# Changing a nanobody against a DUF1902 protein

The target is a DUF1902 domain-containing protein, possibly just one domain of it.

Target sequence: MKRTFFVRAIWDDEVNRYYSESDISGLAIETDTLDEFEEVLNDVAAELVFANHISREDIASIPLKDLVPTIVWQRPVERAA

Starting nanobody: EVQLVESGGGLVQPGGSLRLSCTASGMRSRIILIGWYRQAPGNQRELAATILGLVKTNYADSVKGRFTISRDKNTVYLQMNSLKPEDTAVYYCHLAEVDDGGEENEYWGQGTQVTVSS

Predicted starting complex, target first:
Amino acid sequence: MKRTFFVRAIWDDEVNRYYSESDISGLAIETDTLDEFEEVLNDVAAELVFANHISREDIASIPLKDLVPTIVWQRPVERAA
Amino acid sequence: EVQLVESGGGLVQPGGSLRLSCTASGMRSRIILIGWYRQAPGNQRELAATILGLVKTNYADSVKGRFTISRDKNTVYLQMNSLKPEDTAVYYCHLAEVDDGGEENEYWGQGTQVTVSS
Repeated sequence: MKRTFFVRAIWDDEVNRYYSESDISGLAIETDTLDEFEEVLNDVAAELVFANHISREDIASIPLKDLVPTIVWQRPVERAA
Repeated sequence: EVQLVESGGGLVQPGGSLRLSCTASGMRSRIILIGWYRQAPGNQRELAATILGLVKTNYADSVKGRFTISRDKNTVYLQMNSLKPEDTAVYYCHLAEVDDGGEENEYWGQGTQVTVSS
């Protein structure tokens, strides 16, 4: 079983920060820049998938290659001026 | 190449404690599954405890509540409390990772004897 998860960065006009939208439970990222966003995402996403989306039965019955999630991250393109 | 260096085994009385460690090096992936299997004479090697990534743990029912696995960087620890004669076995550090081609590779330590006896 291989799991695919999606992450988007959404710009918040009220506070001028990016915040995350994702189907990864527990993922909550807020940063000033997309570079910071991507850095935090790369540090935490897989671990949150393991904590919140993988059961102990899955670990026992599924090879590691099928437990490693695919994280679809589409970095937003800044608007043209 | 992955290398696993184990330590911490020994002889202990029932009810005692031991702490095993396993330091891993040479991994190509940041995501690994690592832990301990154990084998008593005449038995098949069986899972004792593993950790997926940094925090996601799994334990055999026979050791739940008595053994605790944890990971600090590339070193994994197995704290074994309330030891019973039934825990007597050779404990092998085990590591799995996925290579660049998507294939799973497994590695085993040399084994560390744990003996629980009066």

The target's site combines helical residues, including Glu47, Phe50, Arg56, Ile59 and Leu64, with neighboring loops and a strand. All structures and outcomes here are computed, not measured.

Numbering is sequential along each chain, not an antibody scheme, and CDR1 to CDR3 are the nanobody's binding loops. Each trial changes the template, the best design so far, initially the starting nanobody.

## Ile31→Tyr/Glu104→Tyr

Q: How do tyrosines fare in CDR1 and CDR3?

A: They come out far behind in the prediction, with no reliable pose. Ile31 packed on target Ala46, Phe50 and Val68, while Glu104 hydrogen-bonded to target Leu64's backbone. Neither change can be blamed alone.

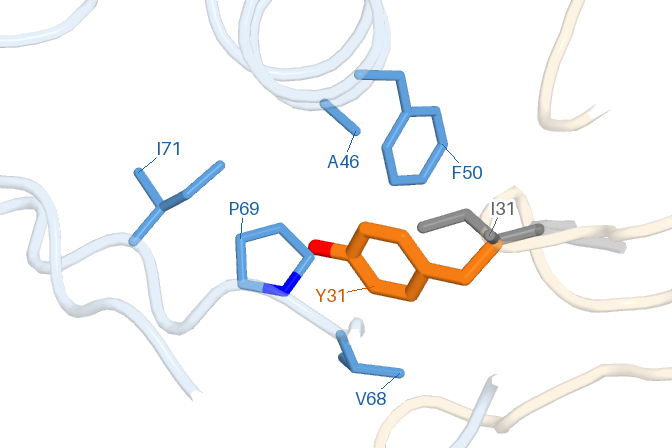
Ile31→Tyr near Ala46, Phe50 and Val68, with the old side chain gray, the new orange and target residues blue. The close-ups each come from a single predicted structure, whose polar contacts are dashed; the discussion ignores those that don't recur across predictions.

## Ile31→Thr/Ile32→Arg

Q: What about a more polar CDR1?

A: It is computed to be unfavorable, and its placement is uncertain. Threonine offers target Phe50 less nonpolar surface, which may matter; Ile32 only grazed target Leu64.

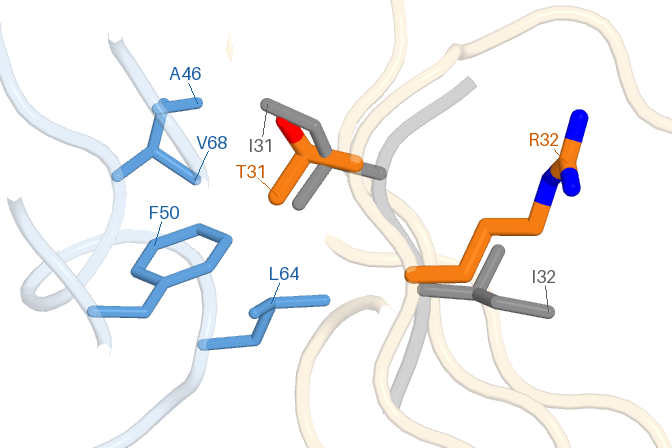
Ile31→Thr/Ile32→Arg near target Ala46, Phe50, Leu64 and Val68.

## Lys56→Val/Ala96→Leu/Gly102→Trp/Glu104→Val

Q: Do nonpolar residues suit CDR2 and CDR3?

A: This variant is expected to be a much weaker binder, without a dependable pose. Valine cannot replace Lys56's side-chain hydrogen bonds to the target backbone at Phe50, Ala51 and Ile54, one possible cause.

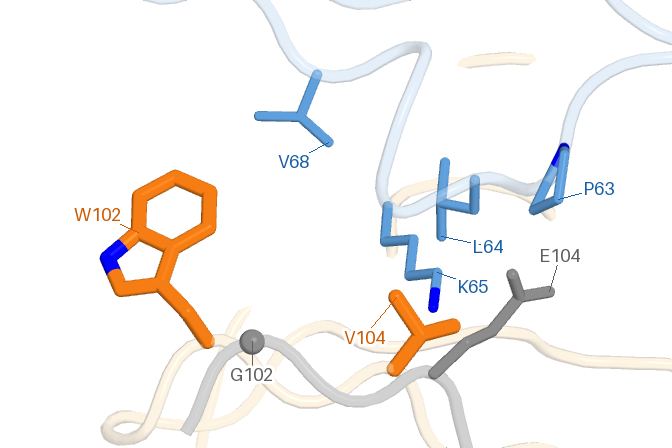
Gly102→Trp/Glu104→Val laid onto the earlier pose, near target Pro63, Leu64 and Lys65.

## Ile32→Tyr/Leu54→Arg/Lys56→Asn/Glu104→Gln

Q: What follows from polar changes across the loops?

A: The design falls behind in the prediction, its pose unresolved. Arginine might pair with target Glu47, where Leu54 packed, but asparagine may be too short for Lys56's bonds.

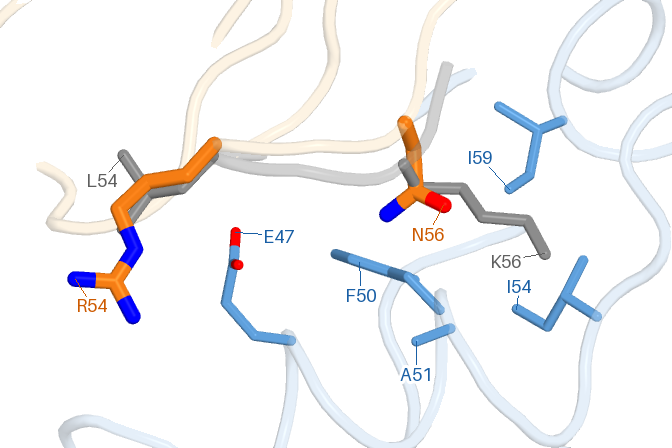
Lys56→Asn/Leu54→Arg near target Glu47, Phe50, Ala51 and Ile54.

## Arg30→Gln/Ile32→Pro/Val98→Tyr/Gly102→Asp

Q: How does this reshaping of CDR1 and CDR3 fare?

A: It is computed to be strongly unfavorable, with no trustworthy pose. Arg30 bonded to target Asn42's backbone, and Val98 rested against target Leu64 and Lys65. Either contact could be disturbed.

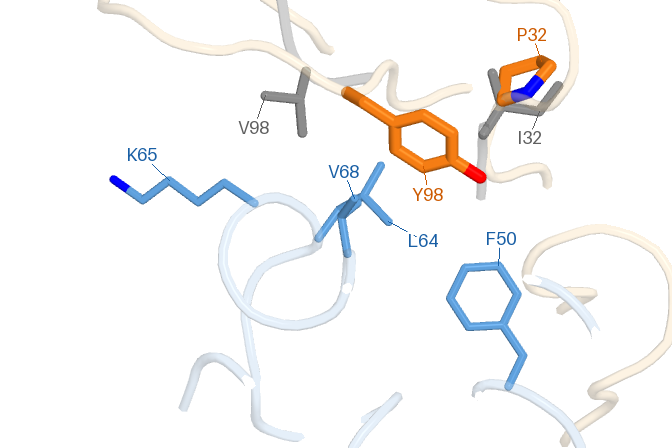
Val98→Tyr/Ile32→Pro laid onto the earlier pose, near target Leu64 and Lys65.

## Ile31→Val/Leu52→Phe/Ala96→Trp/Glu104→Ser

Q: What if CDR2 and CDR3 each take an aromatic ring?

A: A much weaker binder is expected, and no clear pose emerges. Leu52 nestled against target Phe50 and Ile59, where a ring might not fit, though the other changes cloud that inference.

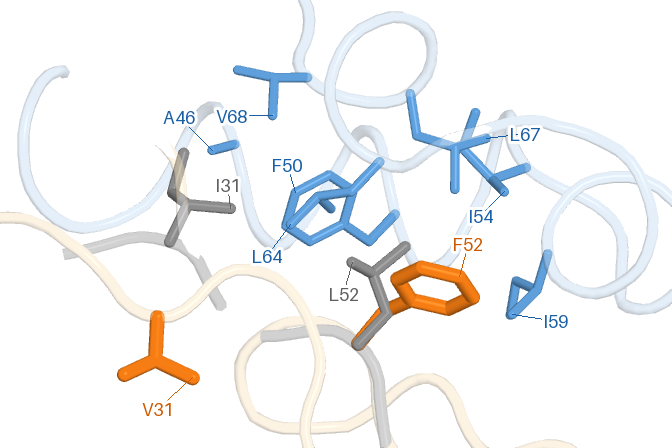
Leu52→Phe/Ile31→Val laid onto the earlier pose, near target Phe50, Ile59 and Val68.

## Arg30→Asp/Leu54→Arg/Lys56→Gly/Glu104→Gln

Q: Can the loops' charges be rearranged?

A: The variant comes out behind in the prediction, with uncertain placement. Glycine removes Lys56's side chain, and aspartate brings negative charge toward an acidic target helix; both could contribute.

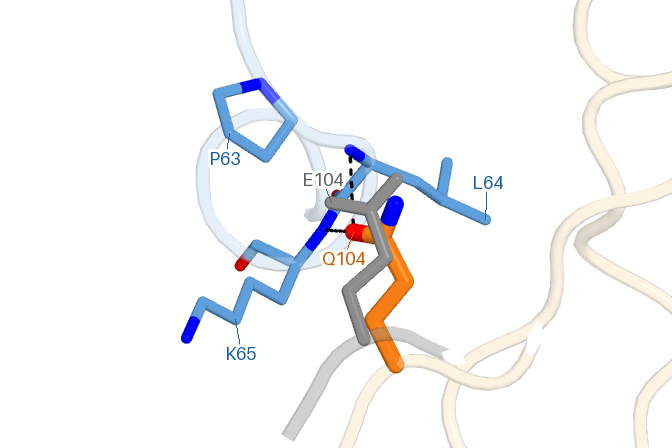
Glu104→Gln near target Pro63, Leu64 and Lys65.

## Leu52→Phe/Gly102→Leu

Q: What does this bulkier pair do?

A: It is computed to be very unfavorable, leaving the pose in doubt. Phenylalanine may crowd target Phe50 and Ile59. Gly102 hardly met target Lys65, but its flexibility could matter to CDR3.

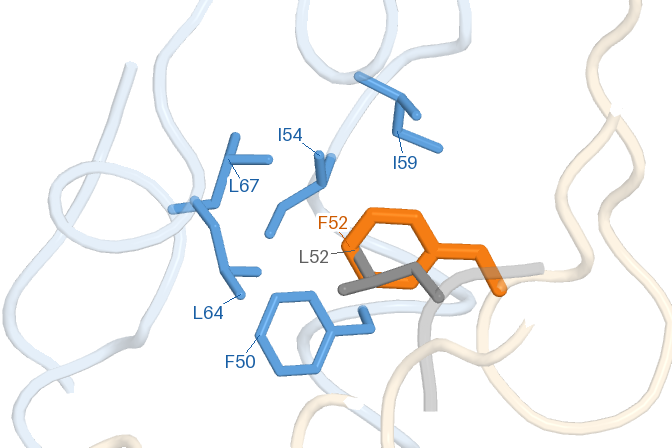
Leu52→Phe near target Phe50, Ile54 and Ile59.

## Arg30→Thr/Leu52→Ile/Lys56→Thr/Gly102→Ile

Q: How do side chains that branch near the backbone fare?

A: They land far behind in the prediction, without a credible pose. Threonine lacks the reach of Arg30 and Lys56, which both bonded to target backbone, though no change is isolated.

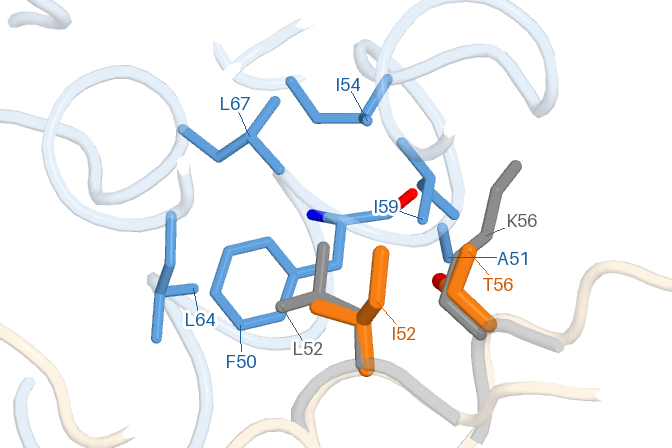
Leu52→Ile/Lys56→Thr laid onto the earlier pose, near target Phe50, Ala51 and Ile59.

## Ile32→Pro

Q: What does proline alone do in CDR1?

A: A weaker binder is expected, with no settled pose. Ile32's marginal contact with target Leu64 explains little; proline may instead distort the loop.

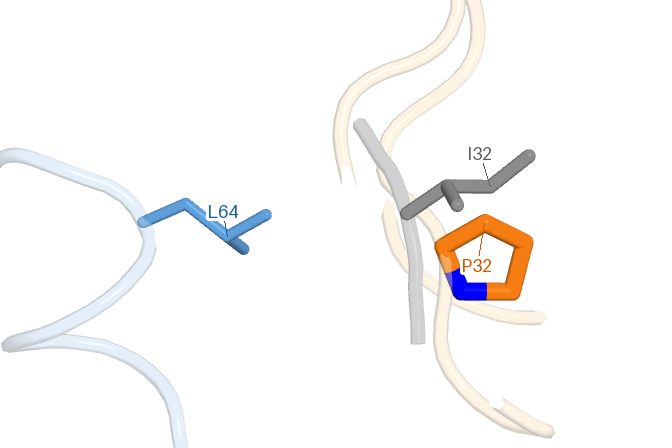
Ile32→Pro near target Leu64.

## Asn58→Asp

Q: Does an acid suit this CDR2 position?

A: The prediction is essentially level, so the template stays. Asn58 packed on target Arg56 and Ile59. Aspartate keeps only Ile59 and forms no salt bridge, while binder Lys56 loses its bond to target Ala51.

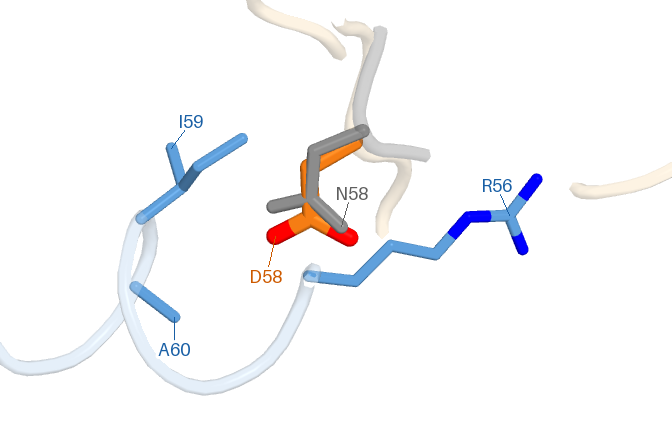
Asn58→Asp near target Arg56, Ile59 and Ala60.

## Asn58→Ser

Q: And serine at the same position?

A: It comes out ahead in the prediction and becomes the template. Serine retains asparagine's packing and adds a hydrogen bond to target Arg56's backbone, while binder Leu52 gains target Ile54. The small hydroxyl side chain may allow a snugger fit.

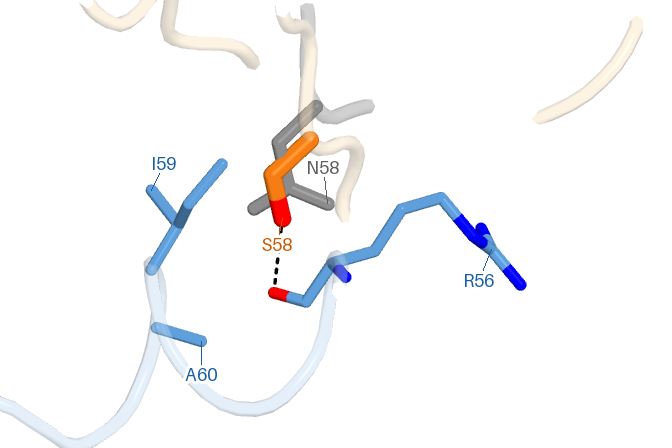
Asn58→Ser near target Arg56, Ile59 and Ala60.

## Ile32→Phe/Leu33→Phe/Leu52→Phe/Ser58→Glu

Q: How do phenylalanines and an acid fare in CDR1 and CDR2?

A: They are computed to be highly unfavorable, and the pose is unreliable. Rings may crowd Leu33's contact with target Leu64 and Leu52's with target Phe50, Ile54 and Ile59. Serine's hydroxyl also goes.

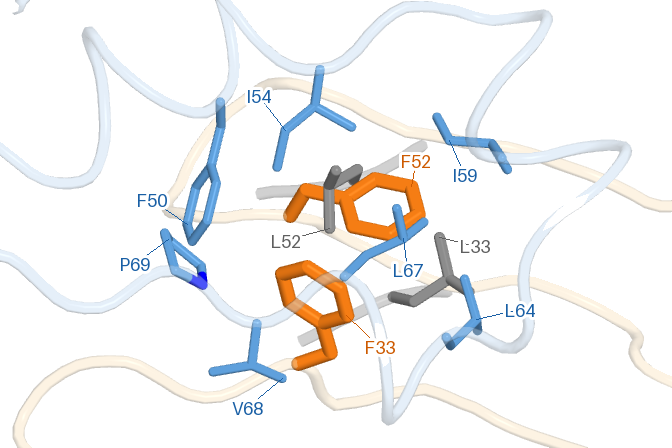
Leu52→Phe/Leu33→Phe near target Phe50, Ile59 and Leu64.

## Gly53→Arg/Thr57→Tyr/Glu97→Tyr/Glu104→Val

Q: What happens with these CDR2 and CDR3 replacements?

A: The variant is expected to bind much more weakly, with no convincing pose. Gly53, Thr57 and Glu97 only brushed the target. Valine cannot make Glu104's hydrogen bonds to the target backbone at Leu64 and Lys65, a possible cost.

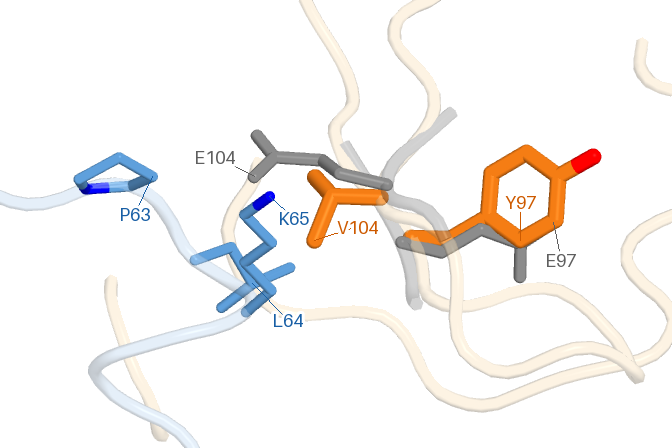
Glu104→Val/Glu97→Tyr laid onto the earlier pose, near target Pro63, Leu64 and Lys65.

## Arg30→Lys/Ile31→Tyr/Ile32→Ser/Ser58→Tyr

Q: What about reworking CDR1 alongside position 58?

A: This comes out far ahead in the prediction, and the whole set enters the template. Tyr31 keeps target Phe50 and Val68 and adds Ala46 and Pro69. Tyr58 gives up serine's hydrogen bond but extends its packing to target Ala60. Lys30 trades a salt bridge with target Asp43 for a bond to Asn42's backbone and packing on Ala46, while Ser32 remains peripheral.

Broader aromatic packing plausibly helps, but the credit is shared. Tyr31 also appeared in the first trial, so its value may depend on the accompanying changes.

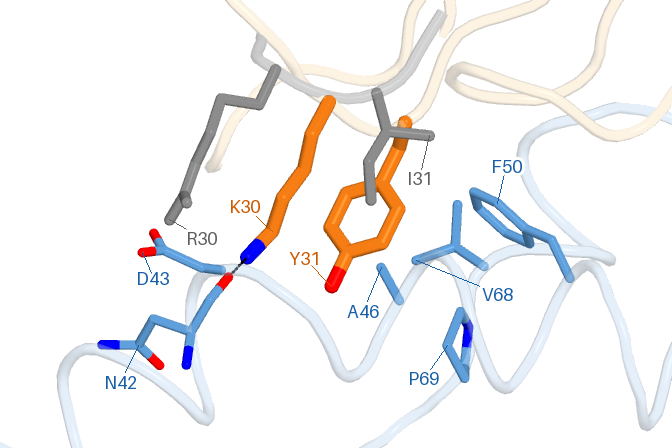
Ile31→Tyr/Arg30→Lys near target Asn42, Asp43, Ala46, Phe50 and Pro69.

## Ser32→Tyr/Leu54→Arg

Q: How do larger residues fare at these CDR1 and CDR2 positions?

A: They are computed to be unfavorable. Arg54 repeats leucine's packing and backbone hydrogen bond with target Glu47 without gaining a salt bridge, and Tyr32 still only skims target Leu64. Binder Tyr31 gains target Glu47 but loses Val68, and binder Leu52 loses target Ile54 and Leu67, suggesting looser nonpolar packing.

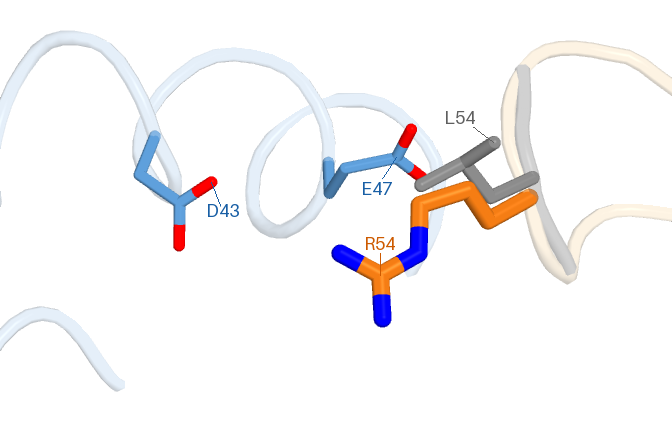
Leu54→Arg near target Asp43 and Glu47.

## Leu33→Ile/Ala96→Leu

Q: What does this aliphatic pair do in CDR1 and CDR3?

A: It is expected to be a stronger binder and becomes the template. The pose shifts, with position 33 moving from target Leu64 to Phe50. Leu96 packs on target Leu64, Lys65 and Val68, perhaps filling space that alanine left open.

Binder Tyr31 gains target Ile71 and a bond to Pro69's backbone, and framework Tyr37 meets target Leu64. Some contacts lapse, including binder Lys30's bond to target Asn42. Neither change earns sole credit.

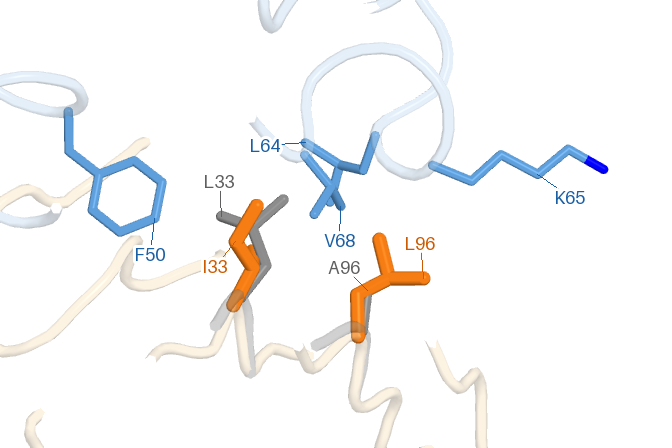
Leu33→Ile/Ala96→Leu near target Phe50, Leu64, Lys65 and Val68, with the old binder laid onto the new pose.

## Leu52→Arg/Leu54→Asp/Tyr58→Trp/Tyr59→Ala

Q: How does this rewritten CDR2 fare?

A: It drops far behind in the prediction, with no dependable placement. Arg52 would push charge against nonpolar target Phe50, Ile54 and Ile59, and Asp54 could repel target Glu47.

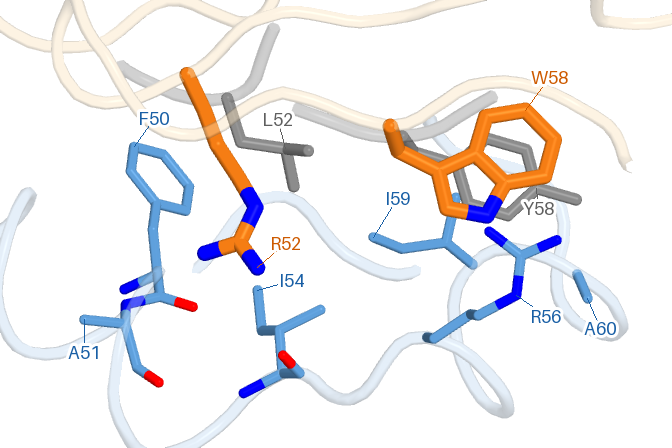
Leu52→Arg/Tyr58→Trp laid onto the earlier pose, near target Phe50, Arg56 and Ile59.

## Tyr31→Phe/Val55→Asn/Tyr58→Asp/Glu104→Ser

Q: What follows from these changes across the loops?

A: A much weaker binder is expected, its pose uncertain. Phe31 lacks the hydroxyl that likely bonded to target Pro69, and Asp58 lacks the ring that covered target Ile59 and Ala60. Ser104 cannot keep the salt bridge that Glu104 now makes with target Lys2.

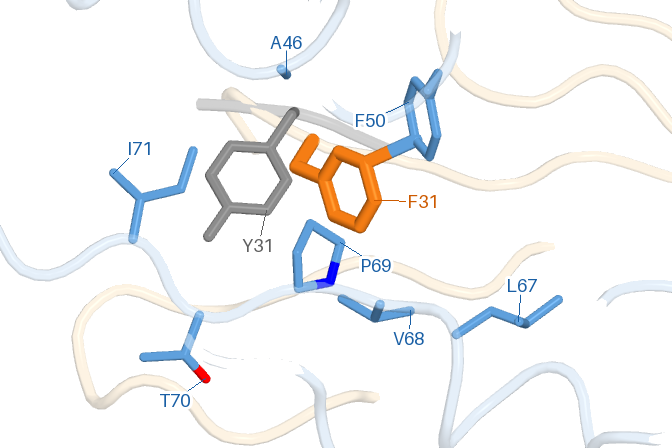
Tyr31→Phe near target Phe50, Pro69 and Ile71.

## What this target wants

The best design comes from trial 17. It carries Arg30→Lys/Ile31→Tyr/Ile32→Ser/Leu33→Ile/Asn58→Tyr/Ala96→Leu and comes out far ahead of the start in the prediction, with a confidently modelled interface.

Final nanobody: EVQLVESGGGLVQPGGSLRLSCTASGMRSKYSIIGWYRQAPGNQRELAATILGLVKTYYADSVKGRFTISRDKNTVYLQMNSLKPEDTAVYYCHLLEVDDGGEENEYWGQGTQVTVSS

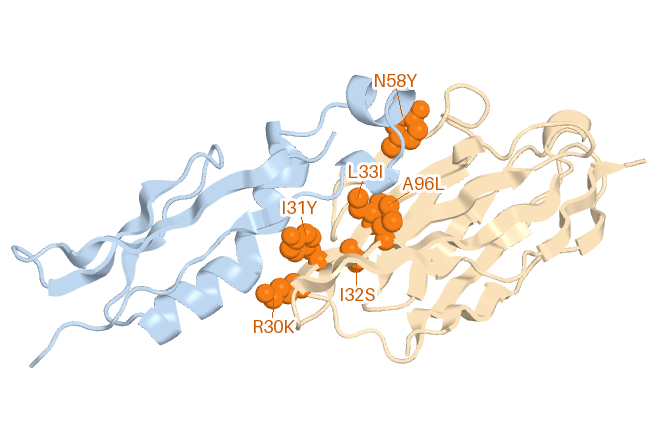
The final complex, with the target pale blue, the binder pale orange and side chains that differ from the start as orange spheres.

The predictions favor aliphatic binder residues on the target's nonpolar surface: Ile33 and Leu52 on Phe50, and Leu96 on Leu64 and Val68. Framework Tyr37, Leu47 and Thr50 also surround target Leu64. Tyrosines suit the flanks, with binder Tyr31 reaching target Pro69 and Ile71, and binder Tyr58 covering target Arg56, Ile59 and Ala60.

They also favor keeping the binder's polar anchors: Lys56 for the target backbone at Phe50 and Ile54, Glu104 for target Lys2, and the backbones of Leu54 and Tyr59 for target Glu47 and Arg56. Framework Asp61 pairs with target Arg56 too, although binder Lys64 puts a like charge nearby.

The predictions disfavor proline at binder position 32. They also count against replacing Leu52, Lys56, Gly102 or Glu104, or placing a charge at position 54, though those changes were only tried in combination.